User: The target is a tetratricopeptide repeat protein from an unclassified Nostoc: MSYYRSGIASNPDNIQLYHQALTIKPDDEQIHLQLGNALVRQNRFDDAIATYQTALQFHPENFEIHLELAKTLEEWH

The starting antibody Fv, numbered sequentially along each chain, is: VH: QVQLQQSGGGSVKPGGSLKLSCSASGFDVDEYSMSWVRQTPEKRLEWVASMFIIGNTNYPDTVKGRFTISRDTVKNIVYLQMSSLRSEDTAMYYCVRAQYPDSYWGQGTTVTVSS VL: DVLLTQTPLSLPVSLGEQASISCRSSQSPRSIFGIYRLEWYLQKPGQSPKLLIYKVSKRASGVPDRFSGSGSGTDFTLKISRVEAEDLGIYYCFQYPIPYWTFGGGTKLEIK

Here is the predicted structure of the unmutated complex.
Amino acid sequence: MSYYRSGIASNPDNIQLYHQALTIKPDDEQIHLQLGNALVRQNRFDDAIATYQTALQFHPENFEIHLELAKTLEEWH
Amino acid sequence: QVQLQQSGGGSVKPGGSLKLSCSASGFDVDEYSMSWVRQTPEKRLEWVASMFIIGNTNYPDTVKGRFTISRDTVKNIVYLQMSSLRSEDTAMYYCVRAQYPDSYWGQGTTVTVSS
Amino acid sequence: DVLLTQTPLSLPVSLGEQASISCRSSQSPRSIFGIYRLEWYLQKPGQSPKLLIYKVSKRASGVPDRFSGSGSGTDFTLKISRVEAEDLGIYYCFQYPIPYWTFGGGTKLEIK
């Protein structure tokens, strides 16, 4: 897992690294958050919303993910 | 250049199965959400499946449990596995990459379910 | 669930006339924050559907200015100021209240 976190830190827009990390730990809230944020940076708001909503199924009280989802929903509209 | 080339349609009796293929070029199928939309003989457009970037899927109740979207990231293909087919599943099936505001549709593949 | 109701189902026109197509969105209480953008698609004979209008009123790349979209709330309209032969086909409105895709029933634009 720390190998994938280091790779993501160096290449935060590489979607494949997020896929690899989530194959190992599908419920990792930080990987979901970082992937969602990367998708927002690319103006891919519908994909970002789906990513945040999936993370909230695992971590329904995670404030940071709720905040980013709300901000992204505002941008989508 | 983004292209979606479809195959795998045909005729089948009720209760049968088919697997549709959508070969993508110009992008990797795990970079974007991918979807299937069907057009009935009455010309209604109906969404039937989506696979999001992280691999989670969603379906309308009309096909849930009977249809499965999947992907092969090595061959760069999106599939729609259809089972327990009914006459109301007769349609032209489109593979779609719709990343707002872009919309890319395959050429369509006909599925006919009849006795 | 969001339902899109299009009227009319068939719209015969003469070339050069104005055409107007209506789309009404059903909204559930759960979608109060999710009044989603409305899009219009045109499917010409023998072709796949193609994006025409997005964000209610913005024309997609290459779409002539005789096409205009308008509306707010639950009521939306597509207008074609002067119908040309290349405009014939079936028009669909569309909303994407993630993760569900919703299409209107279609409006066939055809020559009288």
């Amino acid at each position: 897992m720390s190998y994938y976190r280091s790779g993501i830190a160096s290449n935060p827009d590489n979607i494949q690294l997020y896929h690899q990390a989530l194959t190992i730990k599908p419920d990792d809230e930080q990987i979901h958050l970082q992937l969602g944020n990367a998708l927002v940076r690319q103006n891919r708001f519908d994909d970002a919303i789906a990513t945040y909503q999936t993370a909230l199924q695992f971590h329904p009280e995670n404030f940071e993910i709720h905040l980013e989802l709300a901000k992204t929903l505002e941008e989508w509209h | 250049q983004v292209q979606l080339q479809q195959s795998g349609g045909g005729s089948v009796k009720p209760g049968g199965s088919l697997k549709l293929s959508c070969s993508a070029s110009g992008f990797d199928v795990d970079e974007y959400s991918m979807s299937w939309v069907r057009q009935t003989p009455e010309k209604r457009l109906e969404w039937v499946a989506s696979m999001f970037i992280i691999g989670n899927t969603n379906y309308p109740d009309t096909v849930k449990g009977r249809f499965t979207i999947s992907r092969d990231t090595v061959k760069n293909i999106v599939y729609l596995q259809m089972s327990s087919l009914r006459s109301e599943d007769t349609a032209m099936y489109y593979c779609v990459r719709a990343q707002y505001p872009d919309s890319y549709w395959g050429q369509g593949t006909t599925v006919t379910v009849s006795s | 669930d969001v339902l899109l109701t299009q009227t009319p189902l068939s719209l015969p026109v003469s070339l050069g006339e104005q055409a107007s197509i209506s789309c009404r969105s059903s909204q559930s209480p759960r979608s109060i924050f999710g009044i989603y953008r409305l899009e219009w698609y045109l499917q010409k004979p023998g072709q796949s559907p193609k994006l025409l209008i997005y964000k209610v009123s913005k024309r997609a790349s290459g779409v002539p200015d005789r096409f205009s979209g308008s509306g707010s709330g639950t009521d939306f309209t597509l207008k074609i100021s002067r119908v040309e032969a290349e405009d014939l086909g079936i028009y669909y409105c569309f909303q994407y209240p993630i993760p569900y895709w919703t299409f209107g029933g279609g409006t066939k634009l055809e020559i009288k």

All structures and outcomes here are computed rather than measured, so real binding may differ.

In the first round, VH Ile54 rests against target Thr54. Good or bad for binding: VH Ile54→Val?

Reply: Neither good nor bad, by prediction, so Ile54 stays. Valine touches target Leu22 instead, and VH Asn56 loses its hydrogen bond to target Thr54. The smaller side chain seems to trade contacts without a net gain.

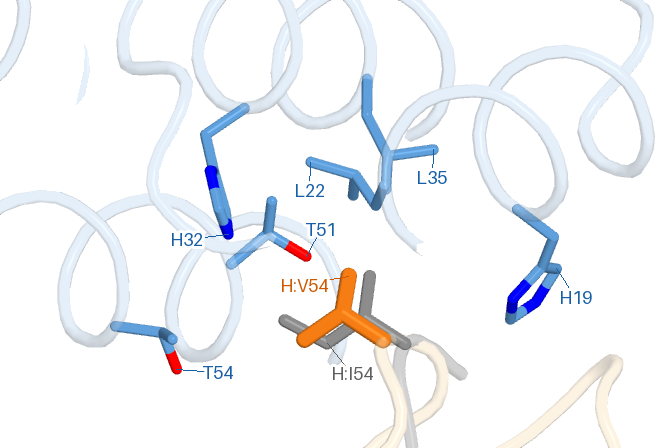
VH Ile54→Val near target Leu22 and Thr54, with the old side chain gray, the new one orange and target residues blue. The close-ups each come from a single predicted structure, whose polar contacts are dashed; the text counts only contacts that most of the models share.

User: VL Arg37 lies against target Trp76. Does VL Arg37→Ser cost us anything in binding to the target?

Reply: Yes, predicted binding drops, so Arg37 stays. The variant cannot be placed on the target reliably. Serine may be too small to cover the tryptophan ring as arginine's long side chain does.

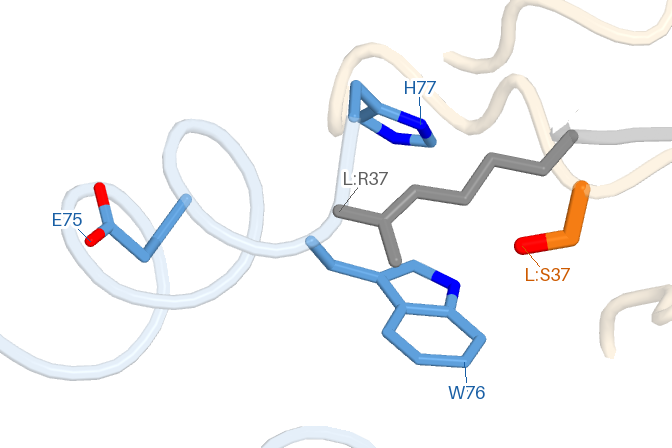
VL Arg37→Ser, laid onto the earlier design's pose, beside target Glu75, Trp76 and His77.

User: VH Asp30 touches target His19 and shares a backbone hydrogen bond with it. Is VH Asp30→Lys something I'd regret ordering, binding-wise?

Reply: Probably; predicted binding gets worse, and Asp30 is kept. No dependable binding geometry emerges, but a long, positive side chain may fit poorly beside the histidine.

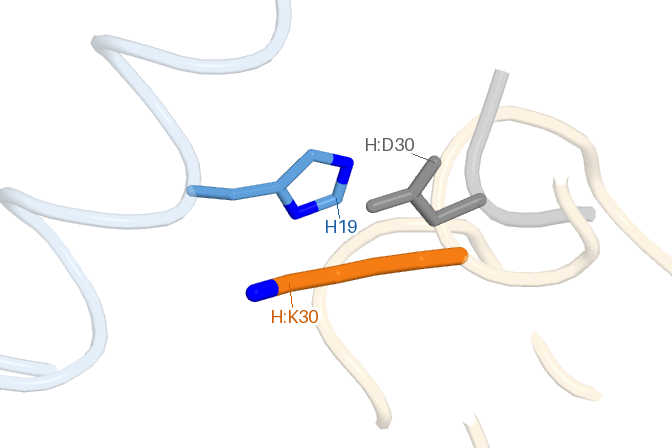
VH Asp30→Lys beside target His19.

User: After VH Asp30→Glu, at that same contact with target His19, does the binder bind more or less avidly?

Reply: Less avidly, the prediction suggests, so Asp30 stays. The placement is again too uncertain to show contacts. Glutamate keeps the charge and adds one carbon, which points to length as the problem.

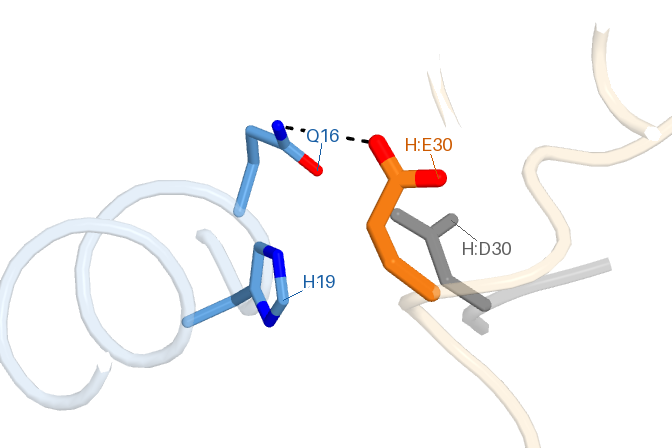
VH Asp30→Glu near target Gln16 and His19.

User: VH Tyr32 leans on target Arg44. Is the VH Tyr32→Glu variant predicted to strengthen or weaken binding?

Reply: Predicted to weaken it, with no trustworthy model of the complex, so Tyr32 remains. Glutamate could in principle pair with arginine, but the broad face of an aromatic ring may matter more here than an opposite charge.

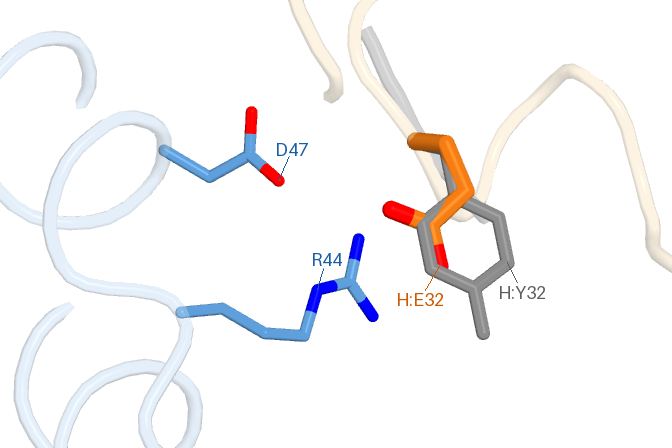
VH Tyr32→Glu, laid onto the earlier design's pose, near target Arg44 and Asp47.

User: Back to VH Ile54, which touches target Thr54. Good or bad for binding: VH Ile54→Leu?

Reply: Good, by prediction, and this becomes the best design so far. Leucine nestles against target Leu22, His32 and Leu35. It branches farther from the backbone than isoleucine or valine, which probably helps it fill this largely hydrophobic patch.

Elsewhere, VH Glu31 gains contact with target Ile15 and a hydrogen bond to target Gln16, and VH Asn56 settles against target Thr54. VH Ile53 loses its backbone hydrogen bond to target His19.

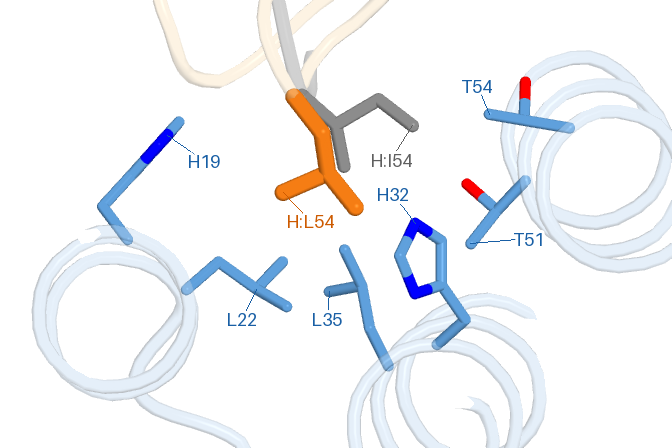
VH Ile54→Leu among target Leu22, His32, Leu35 and Thr54.

User: VH Phe52 covers target Ala50, while VL Tyr36 now has no consistent target contact. Do VH Phe52→Tyr and VL Tyr36→Phe together cost us anything in binding?

Reply: No, the pair gains predicted binding, and both carry forward. VH Tyr52 still covers target Ala50, and VL Phe36 finds no stable partner. The contacts don't explain the gain, and neither substitution can be credited alone.

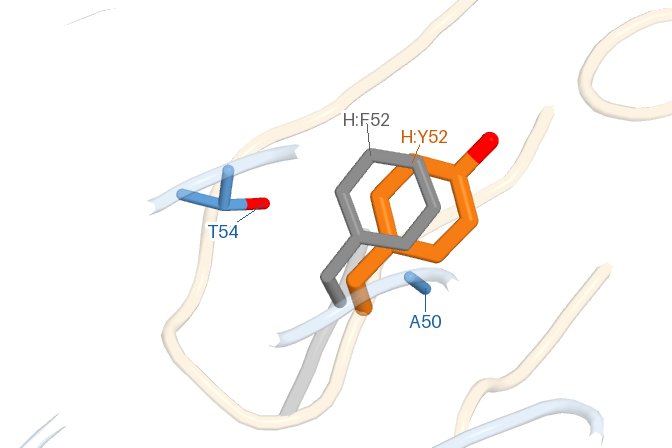
VH Phe52→Tyr near target Ala50 and Thr54.

User: VL Tyr96 sits against target Asp46. Is VL Tyr96→Arg something I'd regret ordering?

Reply: No, it improves predicted binding and joins the best design so far. Arginine forms a salt bridge with target Asp46, while VH Gln99 gains packing and a hydrogen bond with target Asp47. A positive charge likely suits this acidic stretch better than a neutral ring.

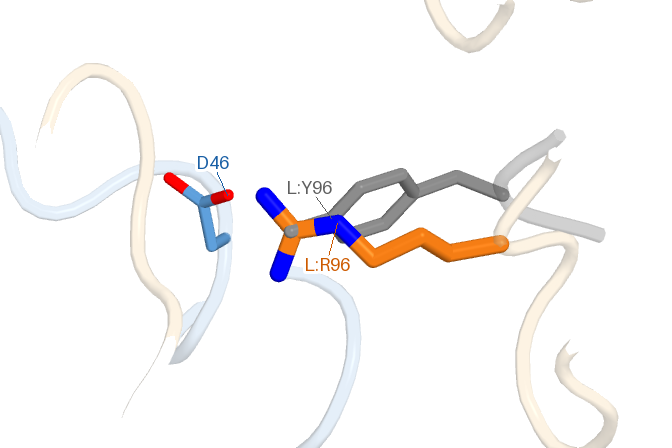
VL Tyr96→Arg beside target Asp46, with the old binder laid onto the new pose.

User: VL Pro29 makes no lasting contact with the target. After VL Pro29→Tyr, does the binder bind more or less avidly?

Reply: Apparently neither; predicted binding looks unchanged, so Pro29 stays. Tyrosine also finds no regular partner, which may be why it adds nothing. VH Ser33 loses a backbone hydrogen bond to target Asp47.

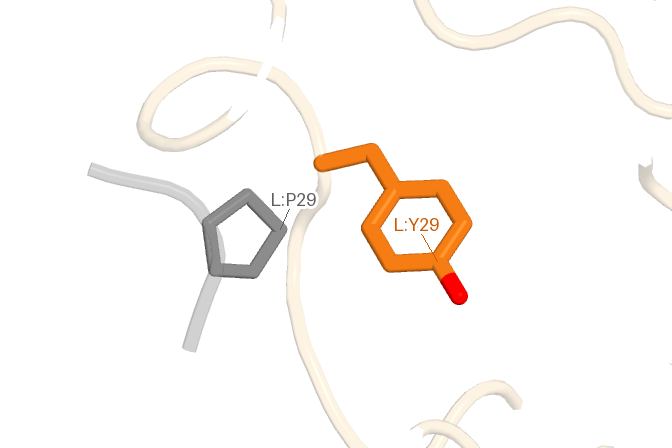
VL Pro29→Tyr, with no target residue close enough to draw.

User: VH Asp30 now hydrogen-bonds to target Gln16 as well as engaging target His19. Is VH Asp30→Asn predicted to strengthen or weaken binding?

Reply: Neither; predicted binding stays about the same, and the substitution is not adopted in this round. Asparagine preserves those contacts, although VH Tyr100 leaves target Asp46 and VL Lys55 loses its packing and hydrogen bond with target Trp76. Given the lysine and glutamate results, VH position 30 seems to need a short polar side chain more than a charge.

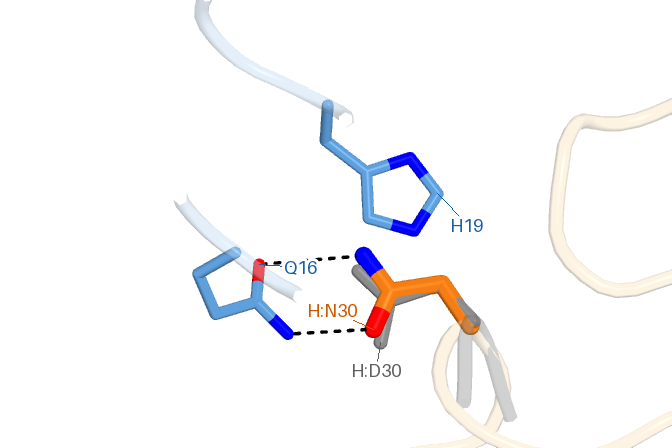
VH Asp30→Asn beside target Gln16 and His19.

User: VH Leu54 contacts target Leu22, His32 and Leu35, and VL Phe33 rests on target Leu73. Good or bad for binding: VH Leu54→Val with VL Phe33→Thr?

Reply: Bad, with a large predicted loss, so neither is kept. VH Val54 touches target Leu22 and Thr54, while VL Thr33 only grazes target Leu73. VH Asp30 and Glu31 lose their hydrogen bonds to target Gln16, and the latter also leaves target Ile15. Shrinking two hydrophobic side chains probably loosens both patches, though their shares of the loss cannot be separated.

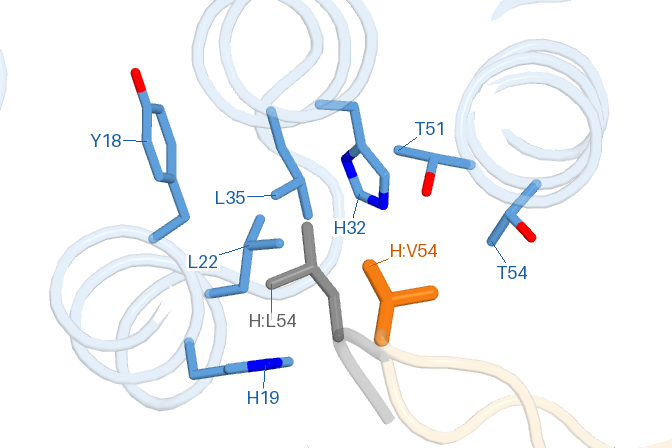
VH Leu54→Val among target Leu22, His32, Leu35 and Thr54.

User: VH Asp30 engages target Gln16 and His19, and VH Asn56 touches target Thr54. Does VH Asp30→Asn with VH Asn56→Gln cost us anything in binding?

Reply: No, predicted binding rises, and both enter the best design so far. VH Asn30 keeps the same contacts, while VH Gln56 reaches target Phe58 as well as Thr54. Since VH Asn30 alone is neutral, the longer glutamine likely makes the difference, by itself or in combination.

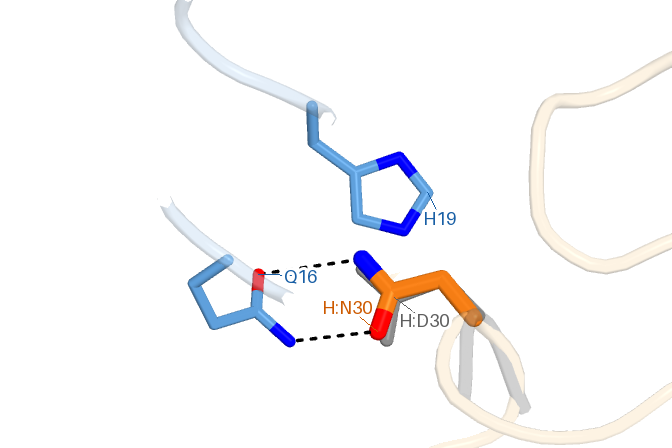
VH Asp30→Asn with target Gln16 and His19.

User: VL Ile35 has no stable target contact, and VL Lys55 just brushes target Trp76. Would I regret ordering VL Ile35→Leu with VL Lys55→Arg?

Reply: Not really; predicted binding is about unchanged, and neither carries forward. Both new side chains lie against target Trp76, and VL Arg55 hydrogen-bonds to the backbone of target Trp76 and His77. Added contacts need not bring a gain, perhaps because ordering a flexible arginine and stripping its water has a cost.

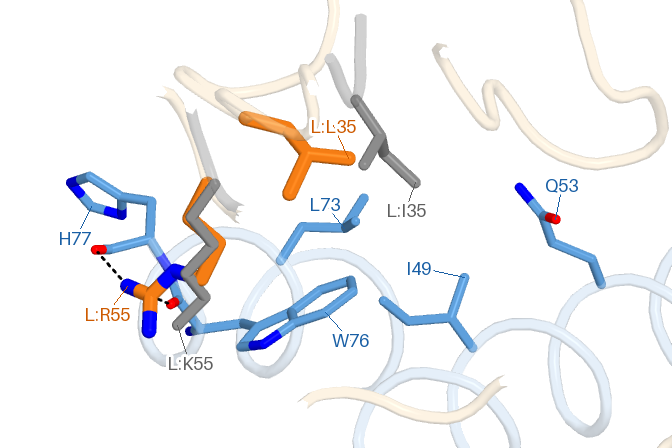
VL Lys55→Arg and Ile35→Leu near target Leu73, Trp76 and His77.

User: VL Ile35 therefore still lacks a regular partner. After VL Ile35→Pro, does the binder bind more or less avidly?

Reply: Apparently neither; modelled binding looks unchanged, so the best design so far stands. Proline only skims target His77. Hydrogen bonds appear from VH Asp28 to target Gln16, from VH Gln56 to target Thr54, and through backbone between VL Arg96 and target Trp76. Meanwhile VH Tyr52, Leu54 and Gln56 lose contact with target Thr54, His32 and Phe58, respectively. The gains and losses may cancel.

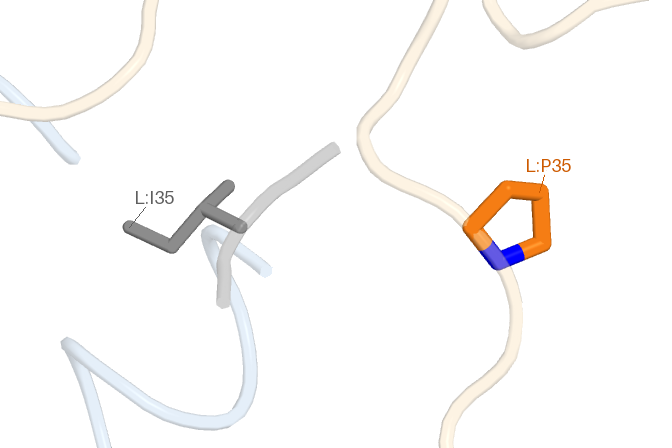
VL Ile35→Pro, with the old binder laid onto the new pose and no target residue close enough to draw.

User: VL Arg37 still lies against target Trp76, and VL Ile35 remains unengaged. Is VL Ile35→Pro with VL Arg37→Pro predicted to strengthen or weaken binding?

Reply: Predicted to strengthen it, and both prolines are kept. VL Pro37 sits against target Trp76, VL Pro35 skims target His77, and the binder shifts on the target. The VH contact changes of the previous round recur, and VH Tyr100 now meets target Phe45.

Because VL Pro35 alone is neutral, VL Pro37 seems to be the deciding addition, possibly in concert with it. Unlike serine, proline offers the tryptophan a nonpolar ring, and it may also stiffen the loop.

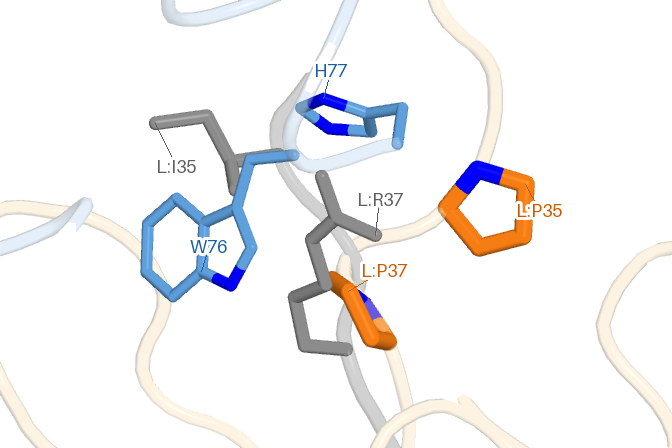
VL Arg37→Pro and Ile35→Pro near target Trp76 and His77, with the old binder laid onto the new pose.

User: VL Pro35 skims target His77, and VL Phe36 now contacts target Trp76 and His77. Good or bad for binding: VL Pro35→Tyr with VL Phe36→Met?

Reply: Bad, by prediction, so both are dropped. VL Tyr35 rests on target His77, and VL Met36 on target Leu73 and Trp76. However, VH Asp28 loses its hydrogen bond to target Gln16, and VH Tyr100 leaves target Phe45. A more flexible loop might seat the binder less well, but either substitution could be responsible.

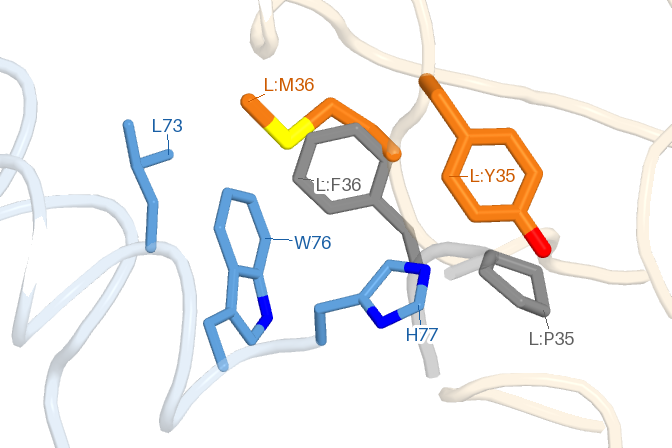
VL Phe36→Met and Pro35→Tyr near target Leu73, Trp76 and His77.

User: VH Ile53 touches target Leu39 and Asp47. Does VH Ile53→Val cost us anything in binding?

Reply: No cost; predicted binding holds, though without a gain Ile53 stays. Valine gives up target Leu39 but keeps target Asp47 and adds a backbone hydrogen bond to it. VH Tyr52 picks up target Asp46 and Asp47, and VH Gln56 hydrogen-bonds to the backbone of target Ala50, while VH Glu31 loses its contact with target Ile15 and its hydrogen bond to target Gln16. It looks like an even exchange.

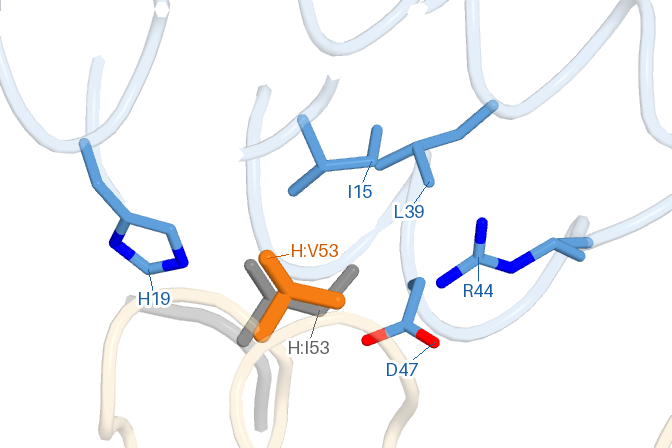
VH Ile53→Val near target Ile15, Leu39 and Asp47.

User: VL Pro29 has no consistent partner, and VL Gly34 makes a backbone hydrogen bond to target His77. Would I regret ordering VL Pro29→Tyr with VL Gly34→Asn?

Reply: Probably; predicted binding gets worse, and neither is kept. VL Tyr29 touches and hydrogen-bonds to target His77, but VL Asn34 holds no stable contact. VL Arg30, VL Pro35 and VH Leu54 gain contact with target His77, Leu73 and His32, respectively. VL Phe36 leaves target His77, and VH Asp28 and Gln56 lose their hydrogen bonds to target Gln16 and Thr54.

Glycine may allow a backbone turn that asparagine disturbs. Still, the neutral result for VL Tyr29 comes from a loop without the two added prolines, so the cause remains uncertain.

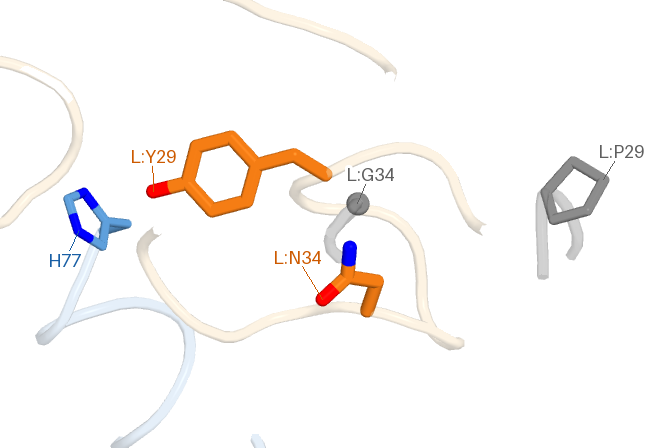
VL Pro29→Tyr and Gly34→Asn near target His77, with the old binder laid onto the new pose.

User: Which design is best overall, and what does this target want from a binder?

Reply: The best carries VH Asp30→Asn, Phe52→Tyr, Ile54→Leu and Asn56→Gln, with VL Ile35→Pro, Tyr36→Phe, Arg37→Pro and Tyr96→Arg. It is predicted to bind far better than the start, with a confidently modelled interface.

Its sequence is: VH: QVQLQQSGGGSVKPGGSLKLSCSASGFDVNEYSMSWVRQTPEKRLEWVASMYILGQTNYPDTVKGRFTISRDTVKNIVYLQMSSLRSEDTAMYYCVRAQYPDSYWGQGTTVTVSS VL: DVLLTQTPLSLPVSLGEQASISCRSSQSPRSIFGPFPLEWYLQKPGQSPKLLIYKVSKRASGVPDRFSGSGSGTDFTLKISRVEAEDLGIYYCFQRPIPYWTFGGGTKLEIK

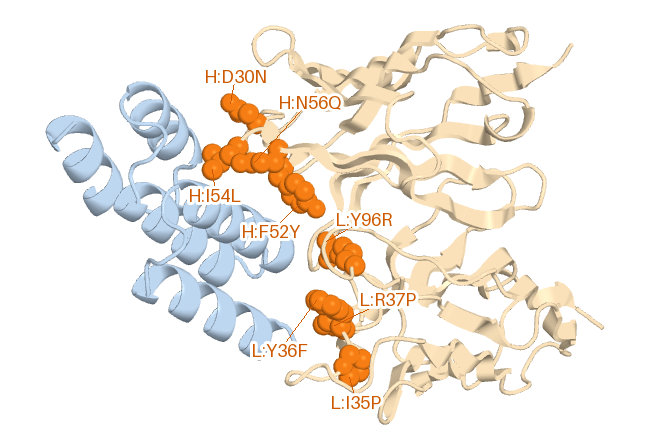
The whole final complex, with the target pale blue, the binder pale orange and side chains that differ from the start as orange spheres.

On VH, the predictions favor leucine at 54 against target Leu22 and Leu35, a short polar residue at 30 beside target Gln16 and His19, and aromatic rings at 32 and 52 against target Arg44 and Ala50. VH Gln56 and Ser33 supply hydrogen bonds to target Thr54 and Asp47, while VH 53 accepts isoleucine or valine.

On VL, they favor arginine at 96 opposite target Asp46 and a largely nonpolar surface around target Leu73, Trp76 and His77. That surface comes from VL Phe33, Phe36, Pro37 and Ile98, with VL Gly34 providing a backbone hydrogen bond.

They disfavor long charged residues at VH 30, glutamate at VH 32 and serine at VL 37. As pairs, they also disfavor shrinking VH Leu54 and VL Phe33, changing VL Pro35 and Phe36 to tyrosine and methionine, and changing VL Pro29 and Gly34 to tyrosine and asparagine.